A single tyrosine on a helix of the target sits surrounded by side chains from a nanobody's framework and binding loops. The target is a Tim44-like domain-containing protein from Actinoplanes, and the nanobody is a 116-residue VHH, followed here through a ranked series of variants. Every structure and every effect on binding described below is computed, not measured.

The target sequence: MLVSLYDDATEIKRTDPNIVLVEFLGAYLTDRDDQEAELYSCKAGVEFSQLREFRDEVKRVEVNYSVGIVVAWKNLSIQVLGNRATARVDIVRTISGGGEETFDPWKFEMSDEDGWRVCSADPA

The starting binder: EVQLVESGGGLVQPGRSLTLSCAASGFPVSTATLGWYRQAPGKQRELVATIYLKLTFYADSVKGRFTISRDNAKNSIYLQMNSLRPEDTALYYCAALLFGEDSRYWGQGTQVTVSS

This is the structural model for those sequences.
């Protein structure tokens, strides 16, 4: 029973592209955990170089200026066409304790590869 | 070659205002994260303010009194210092973190002295 409960609790569901994208963004931008993010990524042909540079630059600013930068997202919208989907989302940066926000539009390409996965991320 | 040149320091009375300038060369300030630091005698260098895109941060001790700003046309940043206090006395440094780099460049500093 205990093993079955743990298996159910850790099983990844990829049936809804909205949920998959939110989980990817949490893993990649919030947790900054490549292994966790890979669970929601396409099996081949991934293109995250620009999103990686975004994440790395946030980290460089945090380290060099000893500030916290909160990364969030808003205005998520997904258009599904067959086994492909295009998502648009505003990635939001805020310095902890600050009232100012930046809004950066991004475009994500997704594919249904025995479940939805994120394949690429580019500035929109 | 990256260079940062601070100016505008001086001796002022408490309660007065002063504007520091930092002229940058070798990179566009629009793509960098820039900041002002200060170091008082016998103390560690501390962050005063930083600017990245339109995001700004201020140390608690200066919030509401100091304002950082950027002029892309002059490739410069500024620190407007209002309601100056004796404890603001320090050597003020401009710093720049260029996009993709892991460490900052520093200017030589400009002295601000607030005394009666």
């Amino acid at each position: 029973m205990l093993v079955s409960l743990y298996d159910d609790a850790t099983e990844i569901k990829r049936t809804d592209p909205n949920i998959v994208l939110v989980e990817f963004l949490g893993a990649y931008l919030t947790d900054r955990d490549d292994q966790e993010a890979e669970l929601y990524s396409c099996k081949a042909g991934v293109e995250f170089s620009q999103l990686r540079e975004f994440r790395d630059e946030v980290k460089r600013v945090e380290v060099n200026y000893s500030v916290g930068i909160v990364v969030a997202w808003k205005n998520l919208s997904i258009q599904v066409l067959g086994n492909r989907a295009t998502a648009r989302v505003d990635i939001v940066r805020t310095i902890s304790g600050g009232g100012e926000e930046t809004f950066d539009p991004w475009k994500f390409e997704m594919s249904d590869e025995d479940g939805w996965r994120v394949c690429s991320a580019d500035p929109a | 070659e990256v260079q940062l040149v601070e100016s505008g320091g001086g001796l002022v009375q408490p309660g007065r205002s002063l504007t520091l300038s930092c002229a940058a060369s070798g990179f566009p300030v629009s793509t960098a994260t820039l900041g002002w630091y200060r170091q008082a005698p016998g103390k560690q260098r501390e962050l005063v303010a930083t600017i990245y895109l339109k995001l700004t941060f201020y140390a608690d001790s200066v919030k509401g009194r100091f304002t950082i700003s950027r002029d892309n046309a002059k490739n410069s940043i500024y620190l407007q210092m209002n309601s100056l206090r004796p404890e603001d006395t320090a050597l003020y440094y401009c710093a720049a973190l260029l996009f993709g780099e892991d460490s900052r460049y520093w200017g030589q500093g400009t002295q601000v002295t607030v005394s009666s």

Numbering runs sequentially along each chain, without an antibody scheme. The tyrosine is target Tyr65, and binder Thr33, Tyr37, Leu47, Thr50, Leu97 and Arg104 gather around it. The binder's CDR3 loop follows the same helix past target Asn64, Arg60 and Glu57, while CDR2 reaches the strands carrying target Arg93, Ile95 and Thr102. Each step mutates the current lead, the best binder so far, and is compared with it.

Step 1: what do p.Leu34Ile in CDR1 and p.Ser103Asp in CDR3 do together?

Result: predicted affinity rises, and both mutations are carried forward. Before and after, binder residue 34 only grazes target Tyr65, as residue 103 does target Asn64. The visible gain is a backbone hydrogen bond between binder Leu97 and target Tyr65. The loops may settle differently, but neither mutation can be credited alone.

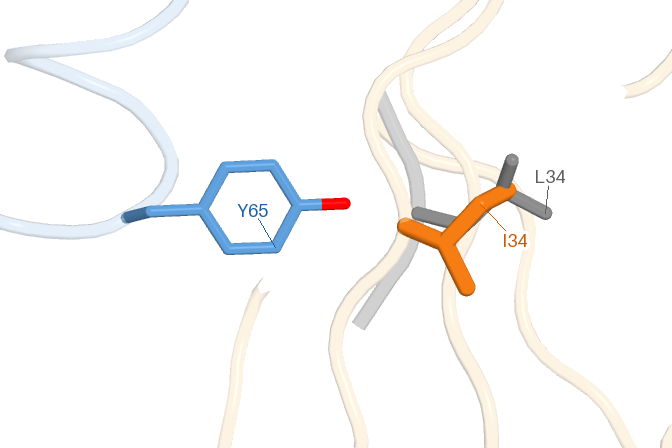
The p.Leu34Ile mutation beside target Tyr65, with the old side chain gray, the new one orange and the target blue. The close-ups each come from a single predicted structure, whose polar contacts are dashed; some don't hold up in repeat predictions, and the text doesn't count them.

Step 2: how does CDR3 respond to p.Gly100Trp and p.Arg104Gln?

Result: the variant is predicted to bind far more weakly. In the current lead, binder Gly100 makes a backbone hydrogen bond to target Glu57, while binder Arg104 lies against target Asn64 and Tyr65 and hydrogen-bonds to the asparagine's backbone and side chain. The variant cannot be placed reliably on the target, so which contacts suffer is unknown.

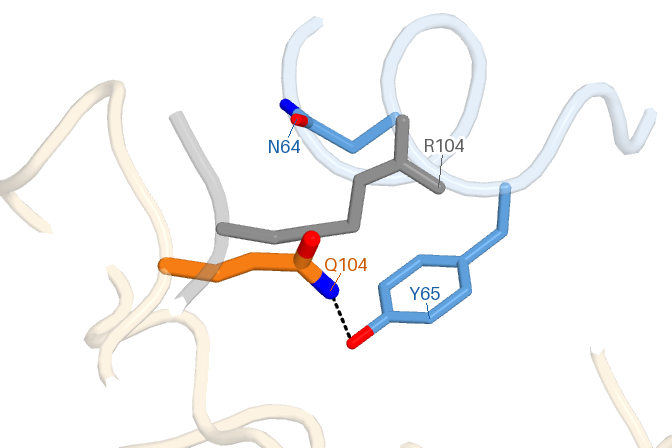
The p.Arg104Gln mutation with target Asn64 and Tyr65.

Step 3: what about p.Arg104Tyr on its own?

Result: predicted affinity falls sharply. No dependable binding geometry emerges, and here a single mutation is responsible. Arginine is long, flexible and rich in hydrogen-bond donors, and a rigid ring with one hydroxyl probably cannot reproduce its hold on target Asn64.

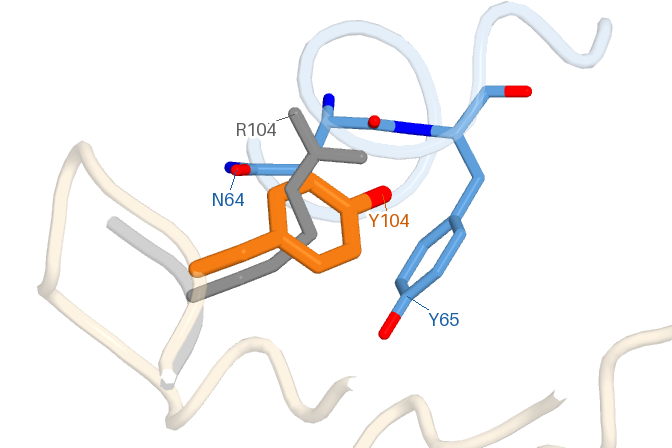
The p.Arg104Tyr variant laid onto the current lead's pose, with target Asn64 and Tyr65.

Step 4: what happens when p.Tyr52Pro in CDR2 accompanies p.Arg104Lys?

Result: the pair is computed to be highly unfavorable, and its placement is uncertain. Binder Tyr52 normally rests on target Val61, Ile69 and Arg93 and hydrogen-bonds to that arginine. Proline lacks tyrosine's reach and hydroxyl, while lysine keeps the charge of binder Arg104 without its branched tip. Either change could account for the loss.

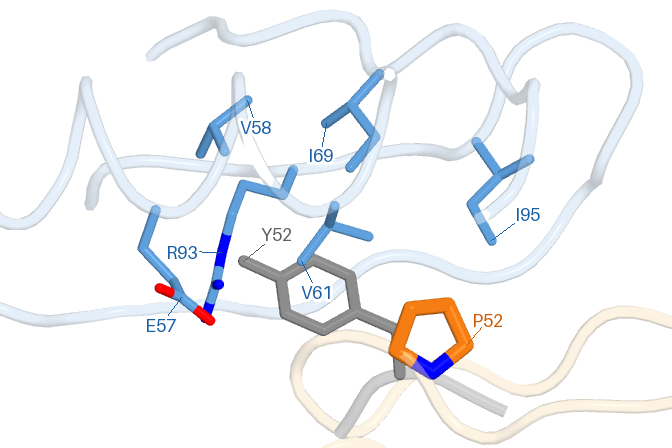
The p.Tyr52Pro mutation among target Glu57, Val58, Val61, Ile69, Arg93 and Ile95.

Step 5: how do p.Thr56His in CDR2 and p.Phe99Arg in CDR3 fare?

Result: this variant is predicted to bind more tightly and becomes the current lead. Binder Thr56 hydrogen-bonds to target Glu100; histidine keeps that link, adds a backbone hydrogen bond and lies against the glutamate. Binder Phe99 rests on target Glu53 and Glu57, whereas arginine merely brushes Glu57, though its charge may suit this acidic patch. Target Glu57 also loses its bond to the backbone of binder Gly100 and gains packing and a hydrogen bond with binder Tyr52. The two mutations' shares cannot be separated.

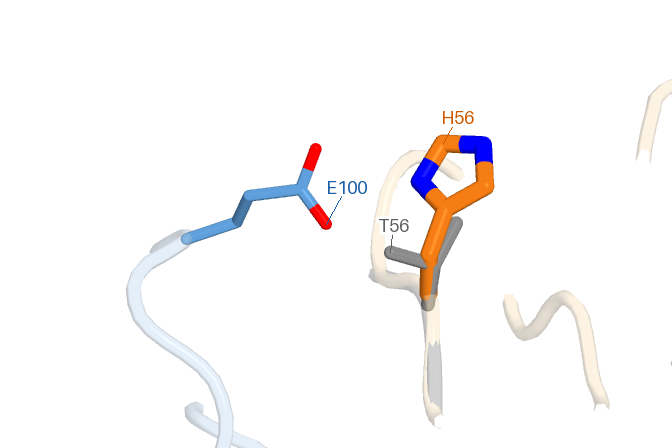
The p.Thr56His mutation next to target Glu100.

Step 6: what follows from the neighboring CDR2 mutations p.Tyr52Glu and p.Leu53Gln?

Result: they are predicted to weaken binding greatly. Binder Tyr52 spans the target's helix and strands, and binder Leu53 leans on target Thr102. The variant has no trustworthy modelled complex, but trading an aromatic ring for a charge beside nonpolar target Val61 and Ile69 is plausibly costly.

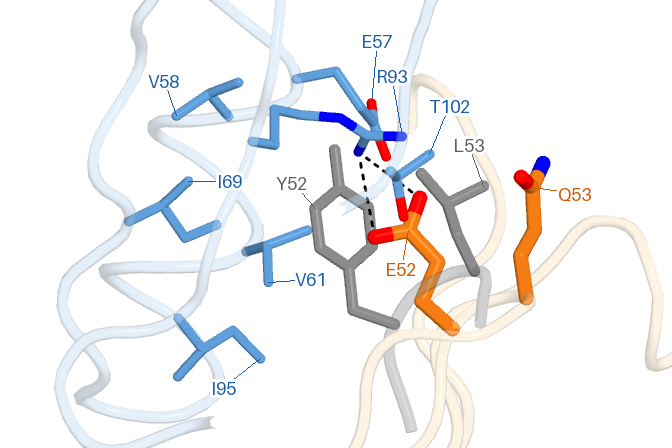
The p.Tyr52Glu and p.Leu53Gln mutations with target Glu57, Val61, Ile69, Arg93 and Thr102.

Step 7: what is the effect of p.Ile34Trp in CDR1 with p.Leu55Trp in CDR2?

Result: predicted affinity falls steeply, leaving no clear binding arrangement. Binder Ile34 hardly meets the target, but Leu55 nestles among target Arg93, Thr94, Ile95, Glu100, Glu101 and Thr102. Tryptophan may be too large for that space, although the second tryptophan could contribute.

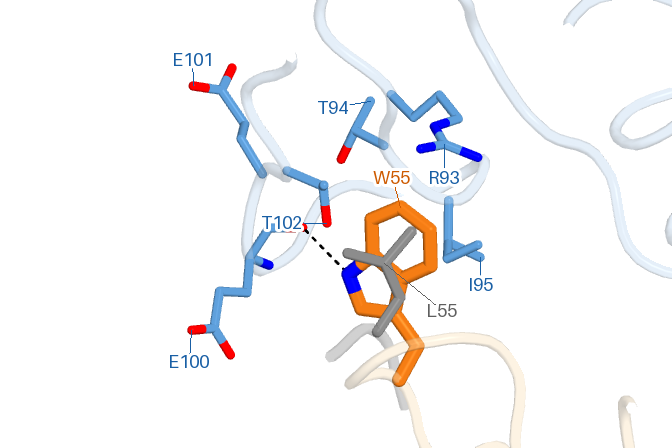
The p.Leu55Trp mutation amid target Arg93, Thr94, Ile95, Glu100, Glu101 and Thr102.

Step 8: where do p.Lys54Glu in CDR2 and p.Asp102Ser in CDR3 take the design?

Result: the combination is computed to be unfavorable. Binder residue 54 stays at the fringe near target Glu100, and Ser102 preserves the backbone hydrogen bond to target Asn64. Binder Tyr52, however, loses its packing against target Glu57. Placing a negative charge near target Glu100 might also hurt, but the contacts offer only a partial explanation.

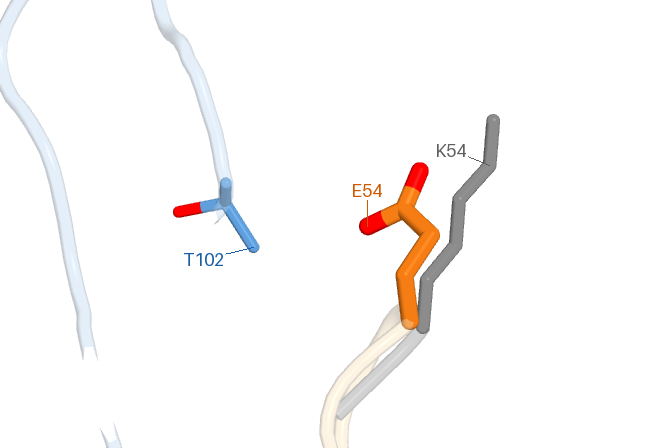
The p.Lys54Glu mutation near target Thr102.

Step 9: what comes of p.Leu53His together with p.Asp102Met?

Result: the design is predicted to bind much more weakly. In the current lead, binder Leu53 touches target Thr102 and binder Asp102 makes the backbone bond to target Asn64. The variant's position is too uncertain to show what replaces these contacts.

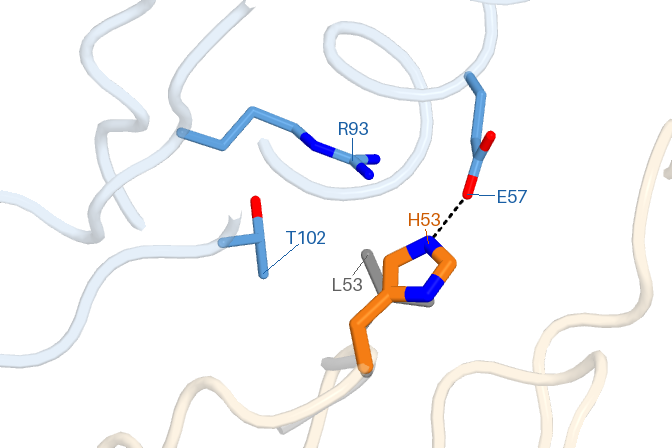
The p.Leu53His mutation with target Glu57, Arg93 and Thr102.

Step 10: and if p.Leu53His is paired with p.Ile34Trp?

Result: predicted affinity falls, so the current lead stays. Binder His53 exchanges leucine's contact with target Thr102 for a hydrogen bond to target Arg93, and binder Trp34, like isoleucine, only skims target Tyr65. Because this pair still yields a defined complex, suspicion in steps 7 and 9 shifts toward binder Trp55 and Met102, though neither is tested alone.

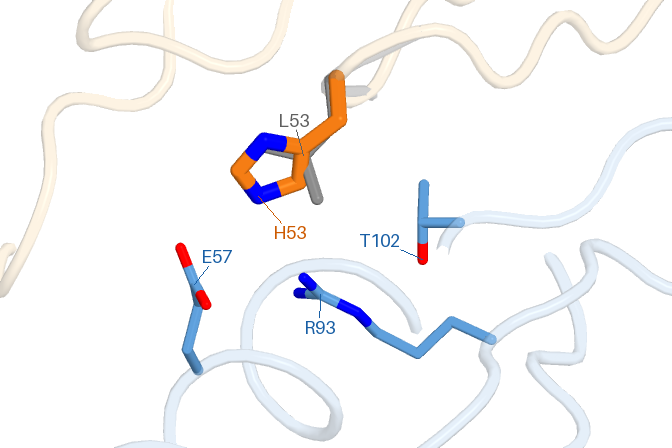
Target Glu57, Arg93 and Thr102 around the p.Leu53His mutation.

Step 11: what does the single CDR3 mutation p.Leu97Thr do?

Result: it is predicted to weaken binding severely. Binder Leu97 fits against target Arg60, Val61, Asn64 and Tyr65. Threonine hydrogen-bonds to Tyr65 but gives up that packing, and binder Arg104 loses both its bond to the Asn64 side chain and its packing against Tyr65. A small polar residue apparently cannot replace a nonpolar one that covers the helix and supports a neighbor.

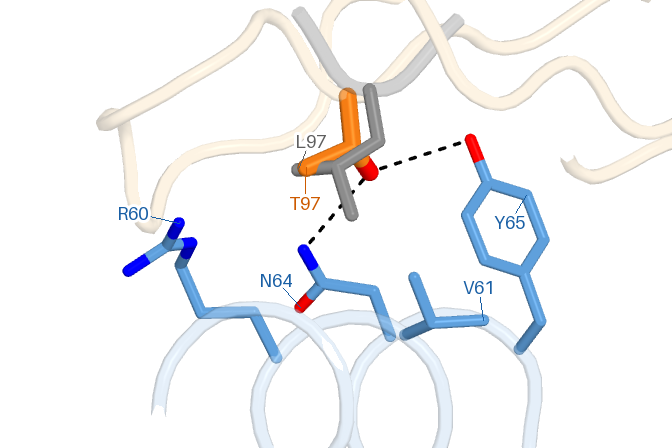
The p.Leu97Thr mutation facing target Arg60, Val61, Asn64 and Tyr65.

Step 12: what does the single CDR2 mutation p.Leu53Asp do?

Result: it is computed to be favorable and joins the current lead. Binder residue 53 leaves target Thr102 to lie against target Arg93 and form a salt bridge with it. That pairing seems to outweigh the like charge of nearby target Asp104. Contacts along the helix shift too: target Glu57 releases binder Tyr52 and regains its backbone bond with binder Gly100, while binder Glu101 loses a backbone bond to target Arg60.

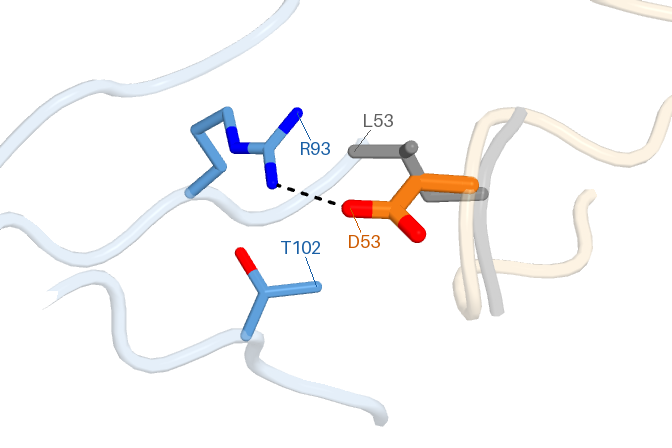
The p.Leu53Asp mutation beside target Arg93 and Thr102.

Step 13: how do p.Thr33Trp in CDR1 and p.Leu97Ser in CDR3 play out?

Result: predicted affinity falls a long way, and the variant has no reliable placement. Binder Thr33 and Leu97 both contact target Val61 and Tyr65 and make backbone hydrogen bonds to the tyrosine. Tryptophan may crowd this area, while serine probably leaves a gap, as threonine seems to in step 11.

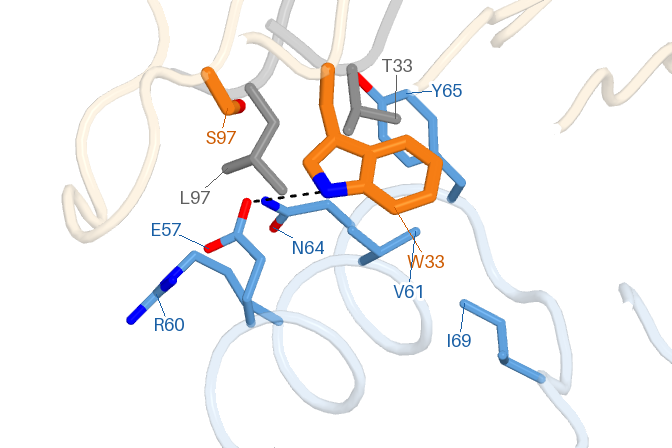
The p.Thr33Trp and p.Leu97Ser mutations with target Glu57, Arg60, Val61, Asn64, Tyr65 and Ile69.

Step 14: what happens with p.Asp53Leu and p.Lys54Glu in CDR2?

Result: the variant is predicted to bind more weakly. The salt bridge to target Arg93 disappears, and binder Leu53 and Glu54 both settle against target Thr102, which lysine scarcely reaches. This agrees with step 12 and suggests that an acid one position along is no substitute for Asp53.

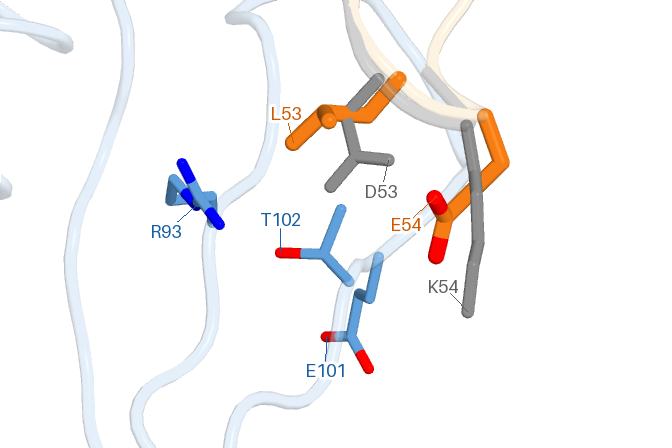
The p.Asp53Leu and p.Lys54Glu mutations near target Arg93, Glu101 and Thr102.

Step 15: what if p.Asp53Leu comes with p.Glu101Gly in CDR3?

Result: this pairing is computed to be strongly unfavorable. Binder Leu53 again swaps the salt bridge for contact with target Thr102. Binder Gly101 makes a backbone hydrogen bond to target Arg60, which the glutamate only grazes, and target Glu57 switches its hydrogen bond from binder Gly100 to Tyr52. These contacts do not explain the size of the loss; a second consecutive glycine may make CDR3 too flexible.

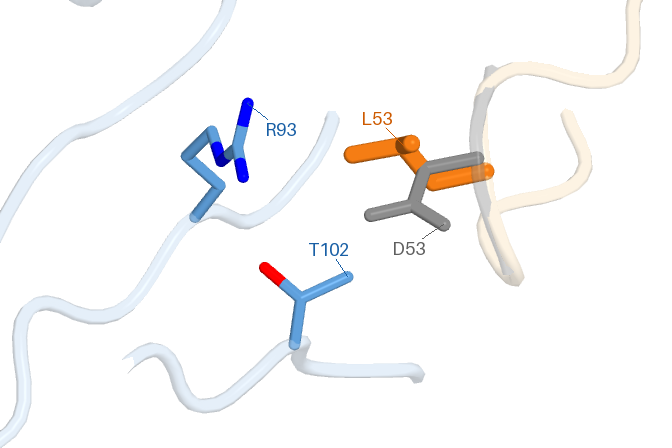
The p.Asp53Leu mutation with target Arg93 and Thr102.

Step 16: how does p.Tyr52Thr fare alone?

Result: it is predicted to weaken binding drastically, with no dependable complex to inspect. Threonine retains a hydroxyl but is probably too short to cover target Val61 and Ile69 while hydrogen-bonding to target Arg93. A need for tyrosine's reach would also fit the proline and glutamate variants.

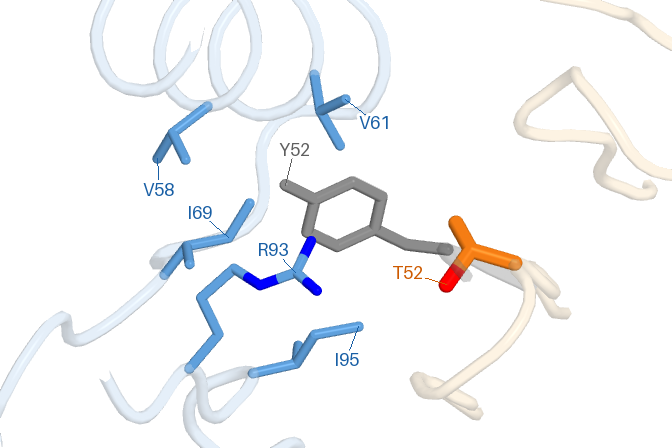
The p.Tyr52Thr variant laid onto the current lead's pose, with target Val58, Val61, Ile69, Arg93 and Ile95.

The best design overall is the one from step 12. It carries p.Leu34Ile, p.Leu53Asp, p.Thr56His, p.Phe99Arg and p.Ser103Asp, has a confidently modelled interface and is predicted to bind far more tightly than the start.

Its sequence: EVQLVESGGGLVQPGRSLTLSCAASGFPVSTATIGWYRQAPGKQRELVATIYDKLHFYADSVKGRFTISRDNAKNSIYLQMNSLRPEDTALYYCAALLRGEDDRYWGQGTQVTVSS

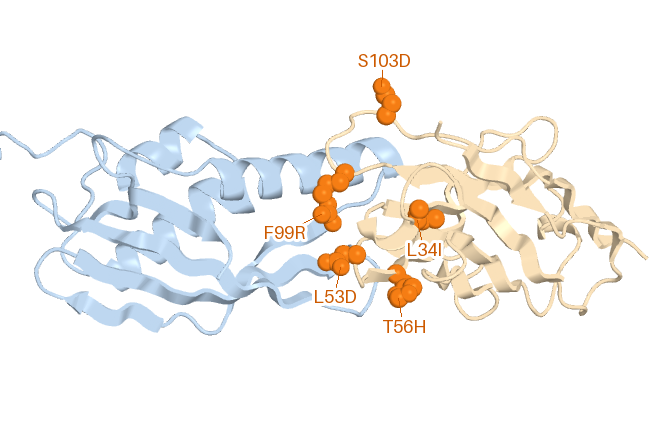
The whole final complex, with the target pale blue, the binder pale orange and side chains that differ from the start as orange spheres.

On the target's helix, the predictions favor enclosing Tyr65 and hydrogen-bonding to Asn64. That calls for a nonpolar leucine at binder position 97 and arginine's long, donor-rich side chain at 104. Compact Thr33 and framework Tyr37 and Leu47 complete the binder's enclosure, although none is varied alone.

Toward the strands, the predictions favor tyrosine at binder position 52 to bridge target Val61, Ile69 and Arg93, and aspartate at 53 to pair with that arginine. With less certainty, because the evidence comes from paired mutations, they favor a medium-sized nonpolar residue at binder position 55, histidine at 56 against target Glu100, and arginine at 99 near target Glu57. The binder changes to avoid are shortening Tyr52, making residue 97 small and polar, replacing Arg104 and giving up the Asp53 salt bridge, and probably also adding bulk at 33 or 55, an acid at 54 or a glycine at 101.